# Nanobody variants against a Paenibacillus S24 family peptidase

The starting design is a 112-residue nanobody (VHH) that finds no reliable position on its target, an S24 family peptidase from an unclassified Paenibacillus. All structures and binding effects here come from structure prediction rather than from laboratory tests.

Target sequence: MPCNSPFLKILYQIISSWRRNMGKFSYRATDNSMSGDRIYIGDVLIIEETQSYLPNEICAIANQSDISMLEFRRVEETETGHRLKASNIEIKEEIREHVIIVGRVVMAYRTP

Starting nanobody: EVQLVESGGGLVQAGGSLRLSCVASGITIEGLLVAWYRQPPGNERDWVATIQGRKPYYADSVKGRFTVSRDNAKNTLYLQMNSLEPEDTATYYCWDNFLQIWGQGTLVTVSS

Modelled complex:
Amino acid sequence: MPCNSPFLKILYQIISSWRRNMGKFSYRATDNSMSGDRIYIGDVLIIEETQSYLPNEICAIANQSDISMLEFRRVEETETGHRLKASNIEIKEEIREHVIIVGRVVMAYRTP
Amino acid sequence: EVQLVESGGGLVQAGGSLRLSCVASGITIEGLLVAWYRQPPGNERDWVATIQGRKPYYADSVKGRFTVSRDNAKNTLYLQMNSLEPEDTATYYCWDNFLQIWGQGTLVTVSS
Repeated sequence: MPCNSPFLKILYQIISSWRRNMGKFSYRATDNSMSGDRIYIGDVLIIEETQSYLPNEICAIANQSDISMLEFRRVEETETGHRLKASNIEIKEEIREHVIIVGRVVMAYRTP
Repeated sequence: EVQLVESGGGLVQAGGSLRLSCVASGITIEGLLVAWYRQPPGNERDWVATIQGRKPYYADSVKGRFTVSRDNAKNTLYLQMNSLEPEDTATYYCWDNFLQIWGQGTLVTVSS
């Protein structure tokens, strides 16, 4: 189904060129947590592998129960843990003591 | 025509080892998030291991016993399973985030 899409084939070629930039990977979003940034389910995100981040950056966060299902949040450090902010207004801010940051979103491609 | 095909499953004694393979066709998996899941008989599918970029991640239940790897030249994801226990009995599935597709699965049975 999506494997025959001309759009996905073109995106695949673009992603392949970014593999040469070492330290980046692609992830197709599985939720709408960052819809305030116009990132929706099915969009292709390019993630730079890093544990460093700024408060305004969108971080990719590993879920300890299933690391394949990344979460995307802006992250602020606090004395008691990490404040995680989605841009989707339906998702409440939360404080989480331990967070595994796998990277930051550097590019997003909207899929039709 | 895009497929993930698992192989390498079988019957093995407790304490033994198996290596599973997942061969991808129609998509190059280098640079993509790809993962292993397993479904024990009569239970839900559980996450096992993920390779994301060059970084492997493991569920706590398999950490130290299983190793996930990717051979980019062969477009193949591997799962090396050591020190197998009867609780590892399951059908093992390969999953690709980019197209969000599953393989057909390969059955692993660990006998005591």

Numbering runs sequentially along each chain, with no antibody scheme applied. Every change is in the nanobody, and each variant is built on and compared with the current lead, meaning the best design so far.

## Thr28Ile/Asn97Leu

The predicted binding call for Thr28Ile/Asn97Leu is a loss. Both changes replace a polar side chain with a hydrophobic one, in CDR1 and CDR3 respectively. Neither the variant nor the start docks convincingly, so there are no contacts to explain the drop. The start remains the current lead.

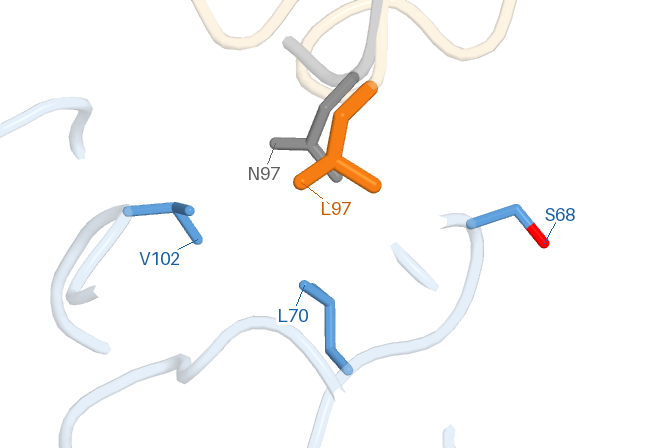
Asn97Leu near target Ser68, Leu70 and Val102, with the old binder laid onto the new pose; the old side chain is gray, the new one orange and the target's residues blue. Only one of the repeated predictions is pictured each time, with dashes for its possible hydrogen bonds; the text goes by what most predictions agree on, which may be fewer bonds.

## Tyr58Val/Phe98Leu

With Tyr58Val/Phe98Leu, the predicted hold on the target tightens greatly. The nanobody now has a defined pose. Leu98 in CDR3 nestles against target Tyr12 and Val44, and its backbone hydrogen-bonds to target Arg28. Val58 in CDR2 makes no consistent contact.

A smaller, more flexible hydrophobic side chain may fit that patch better than a phenyl ring, although the two changes arrive together and cannot be credited separately. Both carry forward into the new lead.

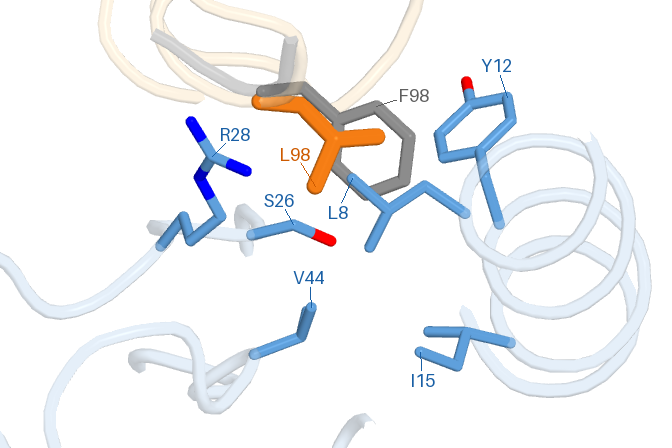
Phe98Leu with target Leu8, Tyr12, Ile15, Ser26, Arg28 and Val44.

## Thr50Arg/Asn97Tyr

For Thr50Arg/Asn97Tyr, predicted binding goes down sharply. In the current lead, CDR2's Thr50 touches and hydrogen-bonds to target Ser68, while Asn97 lies against target Tyr27 and hydrogen-bonds to the backbone of target Arg28. The variant has no dependable pose at all. Both replacements are much larger, so either could be crowding a close polar contact. Neither is kept.

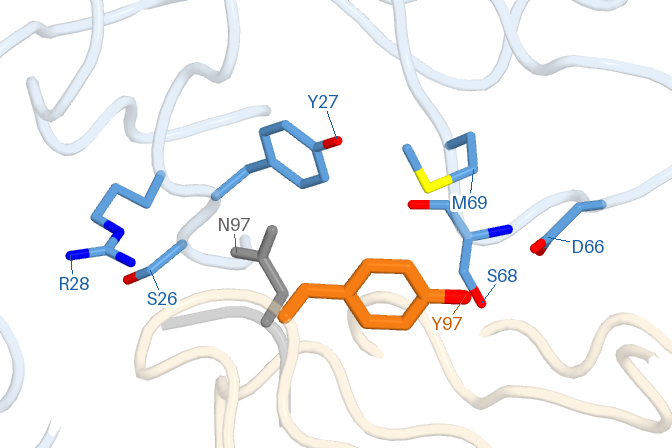
Asn97Tyr laid onto the earlier design's pose, with target Ser26, Tyr27, Arg28, Asp66, Ser68 and Met69.

## Asn97Gln

Asn97Gln is a large predicted improvement on the current lead. Gln97 preserves the contact with target Tyr27 and the hydrogen bond to the target Arg28 backbone, and it now rests against Arg28 as well.

As a single change, this one earns the credit. Glutamine offers the same amide on a chain one methylene longer, which probably lets it cover more surface while still reaching its partner. Leucine and tyrosine both lack that amide, though each came with a second change. Gln97 joins the lead.

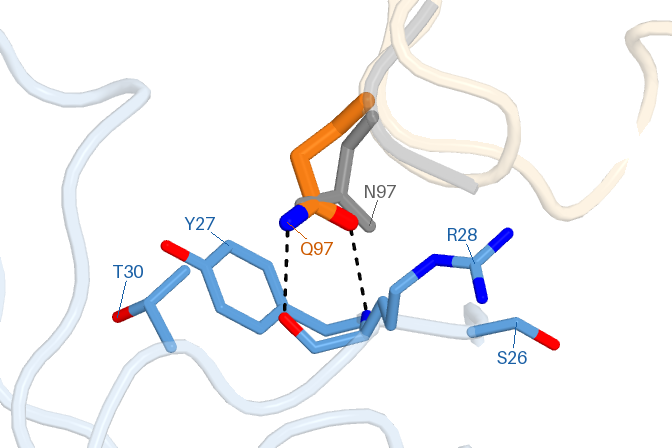
Asn97Gln with target Ser26, Tyr27, Arg28 and Thr30.

## Gly31Ala/Leu33Ile

The nanobody with Gly31Ala/Leu33Ile is expected to bind far less avidly than the current lead. Locally, these CDR1 changes look harmless. Ala31 retains glycine's backbone-to-backbone hydrogen bond with target Ser26 and adds contact with target Arg19, while Ile33 meets the same target Phe25, Tyr27 and Ser68 as leucine.

Farther away, the nanobody's Trp47, Lys55 and Tyr57 lose links to target Ser68, Glu49 and Val102, respectively. Its Arg54 gains a salt bridge to Glu49, and its Leu99 reaches target Cys3. An added methyl or a β-branch may alter how the loops seat, but the contacts give no clear cause. The lead stands.

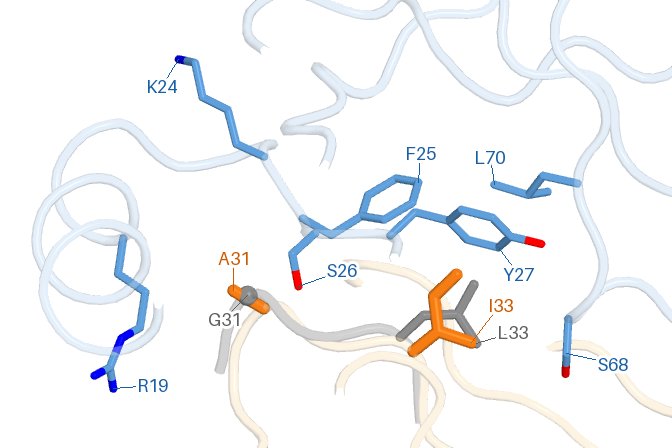
Leu33Ile and Gly31Ala with target Arg19, Lys24, Phe25, Ser26, Tyr27, Ser68 and Leu70.

## Thr28Ile/Leu99Asp

The computed call for Thr28Ile/Leu99Asp is essentially no change. Thr28 had touched and hydrogen-bonded to target Tyr12, and CDR3's Leu99 had leaned on target Leu8. Neither replacement holds a steady contact. The nanobody's Ile27, Tyr57 and Ile101 also give up contacts, while its Leu98 gains one with target Arg28.

So much loss at so little apparent cost suggests that positions 28 and 99 are peripheral. With no gain, the changes are left behind.

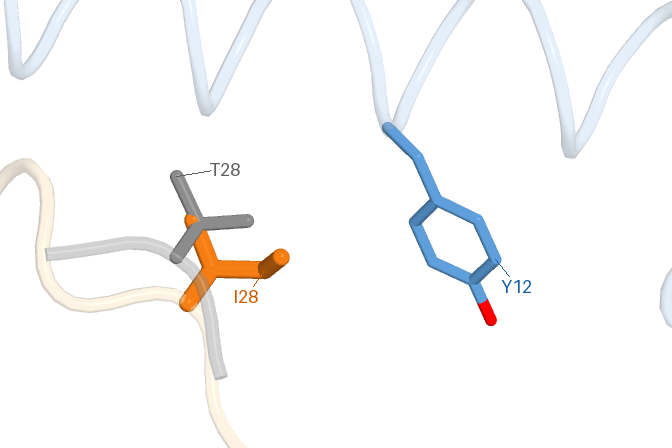
Thr28Ile beside target Tyr12.

## Gly53Asp/Tyr57Val

With Gly53Asp/Tyr57Val, the modelled grip loosens severely, and no credible pose remains. In the current lead's CDR2, Gly53 just grazes target Lys24, Phe25 and Glu49, and Tyr57 covers target Ile67 and Val102. Aspartate would bring bulk and negative charge near Glu49, while valine would have less reach than the aromatic ring. Either could be responsible, and both are dropped.

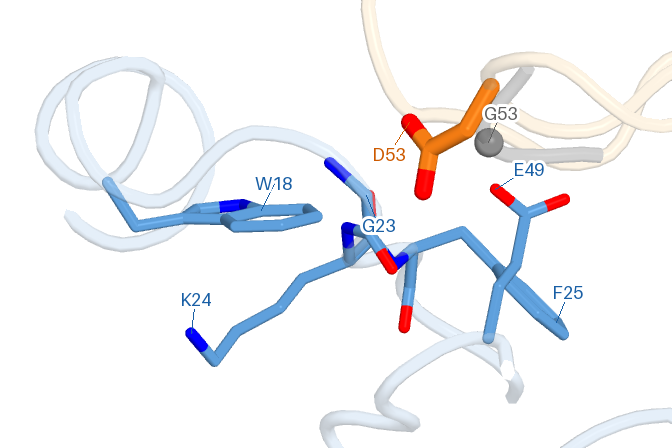
Gly53Asp laid onto the earlier design's pose, with target Trp18, Gly23, Lys24, Phe25 and Glu49.

## Ala35Gln

Predicted binding falls steeply with Ala35Gln. Ala35, at the end of CDR1, only brushes target Ser68, yet this one change leaves the nanobody without a settled pose. The likely reading is that a longer side chain has little room here. A faint contact can mark a tight space as easily as a vacancy. Alanine stays.

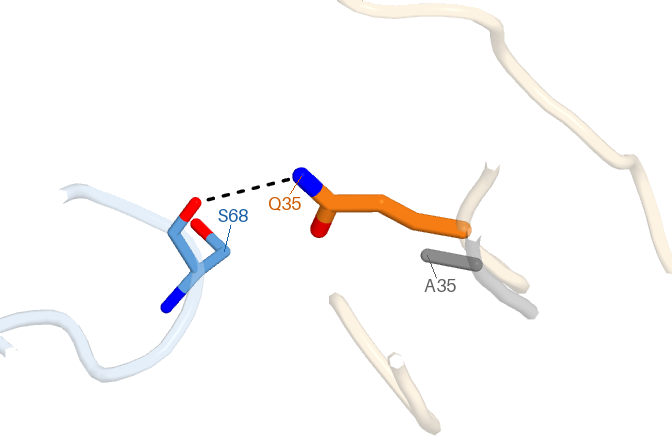
Ala35Gln beside target Ser68.

## Lys55Ser/Tyr57Trp

Lys55Ser/Tyr57Trp is a major predicted regression from the current lead. In CDR2, Lys55 had lain against target Glu49 and hydrogen-bonded to it through its own backbone, whereas Ser55 offers only a hydrogen bond. Trp57 keeps tyrosine's contacts with target Ile67 and Val102 and adds target Ile100.

Removing a long, positive side chain beside a glutamate may be costly, or the larger ring may fit awkwardly despite touching more. The pair is discarded.

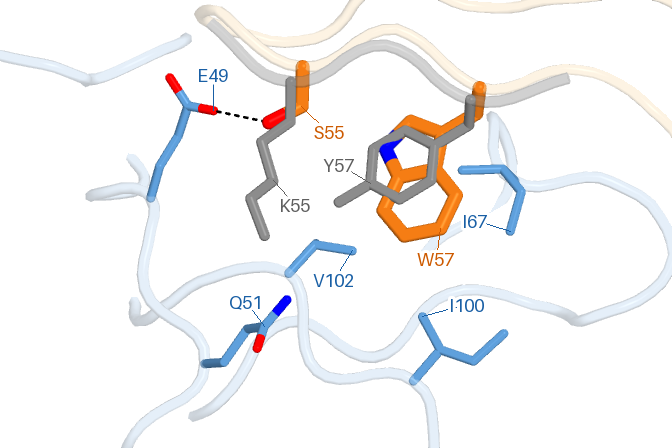
Tyr57Trp and Lys55Ser with target Glu49, Gln51, Ile67, Ile100 and Val102.

## Thr50Ser/Tyr57Phe

The Thr50Ser/Tyr57Phe variant is predicted to bind less avidly than the current lead. Ser50 loses threonine's hydrogen bond to target Ser68 and merely skims it and Ile67. Phe57 keeps the ring contacts with target Ile67 and Val102. Elsewhere, the nanobody's Tyr37 picks up a hydrogen bond to Ser68 and its Leu98 reaches target Leu11, while its Thr28 and Trp47 leave target Tyr12 and Ser65.

Threonine's methyl may help position its hydroxyl, although the missing tyrosine hydroxyl could matter too. The lead is unchanged.

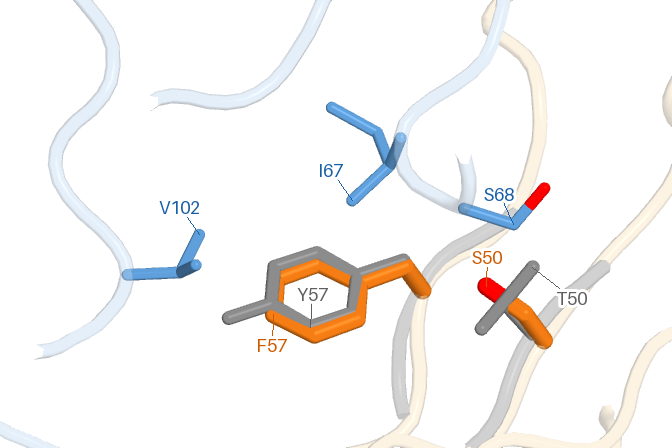
Tyr57Phe and Thr50Ser with target Ile67, Ser68 and Val102.

## Leu98Glu/Ile101Pro

The predicted verdict on Leu98Glu/Ile101Pro is a heavy loss. Glu98 forms salt bridges with target Arg19 and Arg28, but gives up leucine's contact with target Val44 and the backbone hydrogen bond to Arg28. Pro101, in CDR3, loses isoleucine's contact with target Cys3. The nanobody's Ile27 and Thr28 also lose links to target Tyr12, as does its Leu99 to target Leu8.

Charge pairing may be a poor trade for hydrophobic burial here, and proline may distort the loop. Neither change carries forward.

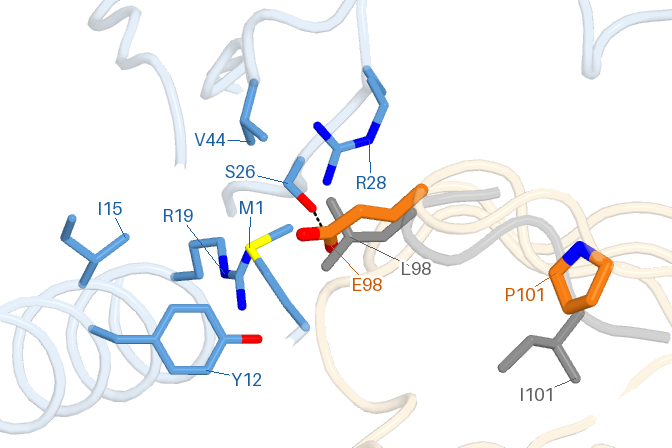
Leu98Glu and Ile101Pro with target Met1, Tyr12, Ile15, Arg19, Ser26, Arg28 and Val44.

## Ile27Asp/Gly31Leu

With Ile27Asp/Gly31Leu, the computed hold weakens dramatically. In CDR1, Ile27 had rested on target Tyr12 and Gly31 had paired with the backbone of target Ser26. Neither new residue engages the target steadily, and the nanobody's Trp47, Arg54 and Lys55 lose hydrogen bonds to target Ser68 and Glu49.

Aspartate is a poor stand-in for a hydrophobic contact. Taken with the alanine variant, the result also hints that position 31 prefers no side chain, though it is never changed alone. Both changes are set aside.

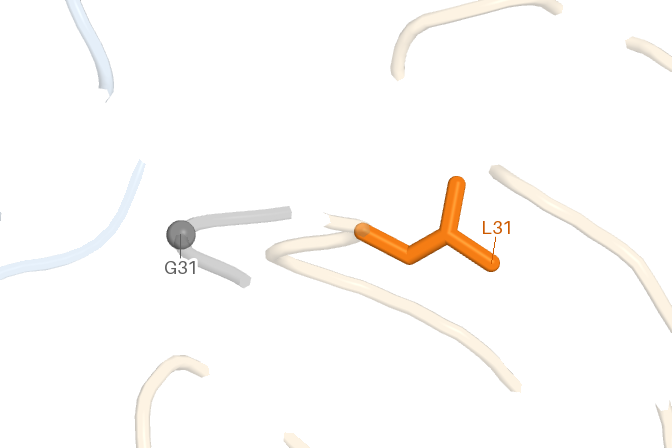
Gly31Leu with the old binder laid onto the new pose, where no target residue is close enough to be drawn.

## Lys55Pro/Ile101Phe

For Lys55Pro/Ile101Phe, expected binding drops a long way. Pro55 loses lysine's interactions with target Glu49, and Phe101 fails to keep isoleucine's contact with target Cys3. The nanobody's Trp47 and Thr50 lose hydrogen bonds to target Ser68, while its Tyr37 gains one and its Leu33 reaches target Leu70.

Proline lacks both a backbone NH and lysine's charge, which could explain the release of Glu49, but the share due to Phe101 is unknown. The lead stays as it is.

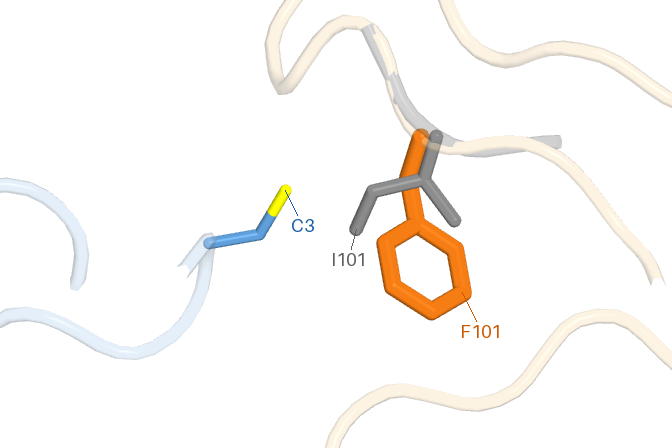
Ile101Phe beside target Cys3.

## Thr28Ala/Leu98Asp

Thr28Ala/Leu98Asp is a large step back from the current lead in predicted binding. Ala28 loses threonine's links to target Tyr12. Asp98 keeps the backbone hydrogen bond to target Arg28 but leaves target Val44.

The whole pose shifts. The nanobody's Ile27, Gly31 and Leu33 part from target Tyr12, Ser26 and Phe25, and new contacts appear with target Ser17, Trp18 and Met69. Since position 28 has tolerated isoleucine, and glutamate at 98 also accompanied a heavy loss, the acidic residue is the likelier cause. Neither change is retained.

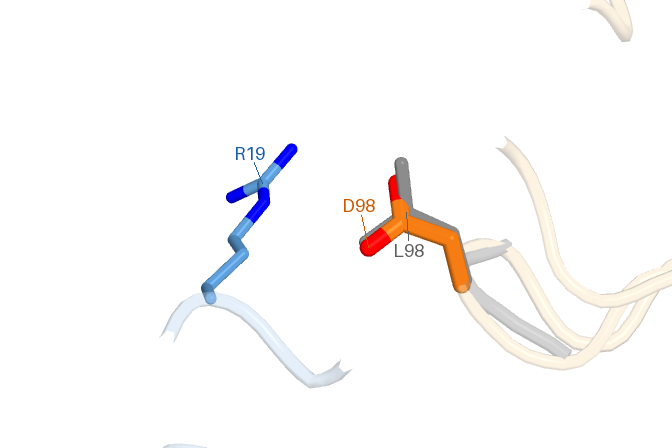
Leu98Asp near target Arg19, with the old binder laid onto the new pose.

## Ala35Leu/Gly53Met

The nanobody carrying Ala35Leu/Gly53Met should, by prediction, bind much less avidly than the current lead. Both sites go from glancing to fuller contact, Leu35 with target Ser68 and Met53 with target Gly23 and Glu49. The nanobody's Thr50 and Leu98 add contacts too, but its Leu33 loses target Phe25 and Ser68, and its framework Tyr37 loses a hydrogen bond to target Asp66.

The added bulk may prop the surfaces apart, which would fit the earlier glutamine at 35 and aspartate at 53. The small residues stay.

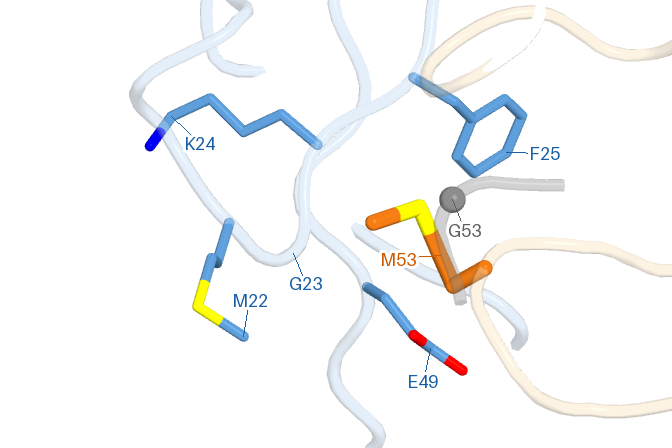
Gly53Met with target Met22, Gly23, Lys24, Phe25 and Glu49.

## Gln52Met/Pro56Lys

The predicted call for Gln52Met/Pro56Lys is a gain. In CDR2, Gln52 had touched only target Phe25, whereas Met52 also reaches target Ile67 and Val102. Position 56 has no steady contact as either proline or lysine. The nanobody's Gly26 gains a backbone hydrogen bond to target Tyr12 and its Glu30 meets target Arg19, while its Thr28 and Trp47 leave target Tyr12 and Ser65.

Flexible, nonpolar methionine plausibly suits this hydrophobic cluster better than an amide, though removing proline may also help the loop. Both changes enter the lead.

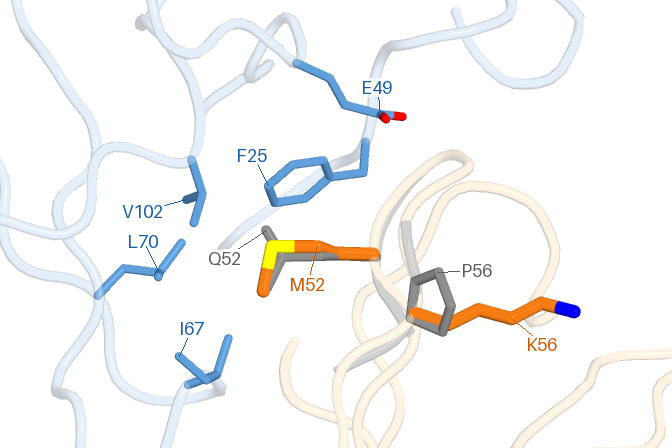
Gln52Met and Pro56Lys with target Phe25, Glu49, Ile67, Leu70 and Val102.

## The resulting design and what the target favors

The best design overall is Gln52Met/Pro56Lys/Tyr58Val/Asn97Gln/Phe98Leu. It is predicted to bind far better than the start, with a confidently modelled interface.

Final sequence: EVQLVESGGGLVQAGGSLRLSCVASGITIEGLLVAWYRQPPGNERDWVATIMGRKKYVADSVKGRFTVSRDNAKNTLYLQMNSLEPEDTATYYCWDQLLQIWGQGTLVTVSS

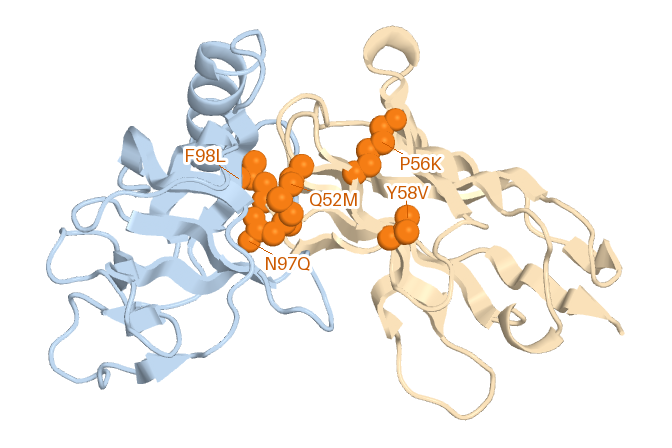
The whole final complex, with the target in pale blue, the binder in pale orange and the side chains that differ from the start as orange spheres.

The predictions favor a nanobody that follows the target's strand from Phe25 to Arg28. Gly31 pairs with the backbone of target Ser26, Leu33 covers target Phe25 and Tyr27, and the amide of Gln97 reaches the backbone of target Arg28. Gln97 is the one gain traced to a single change.

On either side, the models favor hydrophobic side chains of moderate size. Leu98 lies against target Ile15 and Val44, with Ile27 on target Tyr12 and Leu32 on Ile15. Met52 bridges target Phe25, Ile67 and Val102, with Tyr57 alongside on Ile67. Thr50 supplies a compact hydrogen-bonding partner for target Ser68, supported by Tyr37, Trp47 and Trp95 along target Asp66 to Met69. Glu30 forms a salt bridge with target Arg19, while positions 28 and 99 appear more forgiving.

The predictions argue against enlarging Ala35 and, less directly because those changes came in pairs, against bulk at 31, 50 or 53, acidic residues at 98, and replacing Lys55, Tyr57 or Ile101. They favor extra contact only where it leaves the rest of the interface well seated.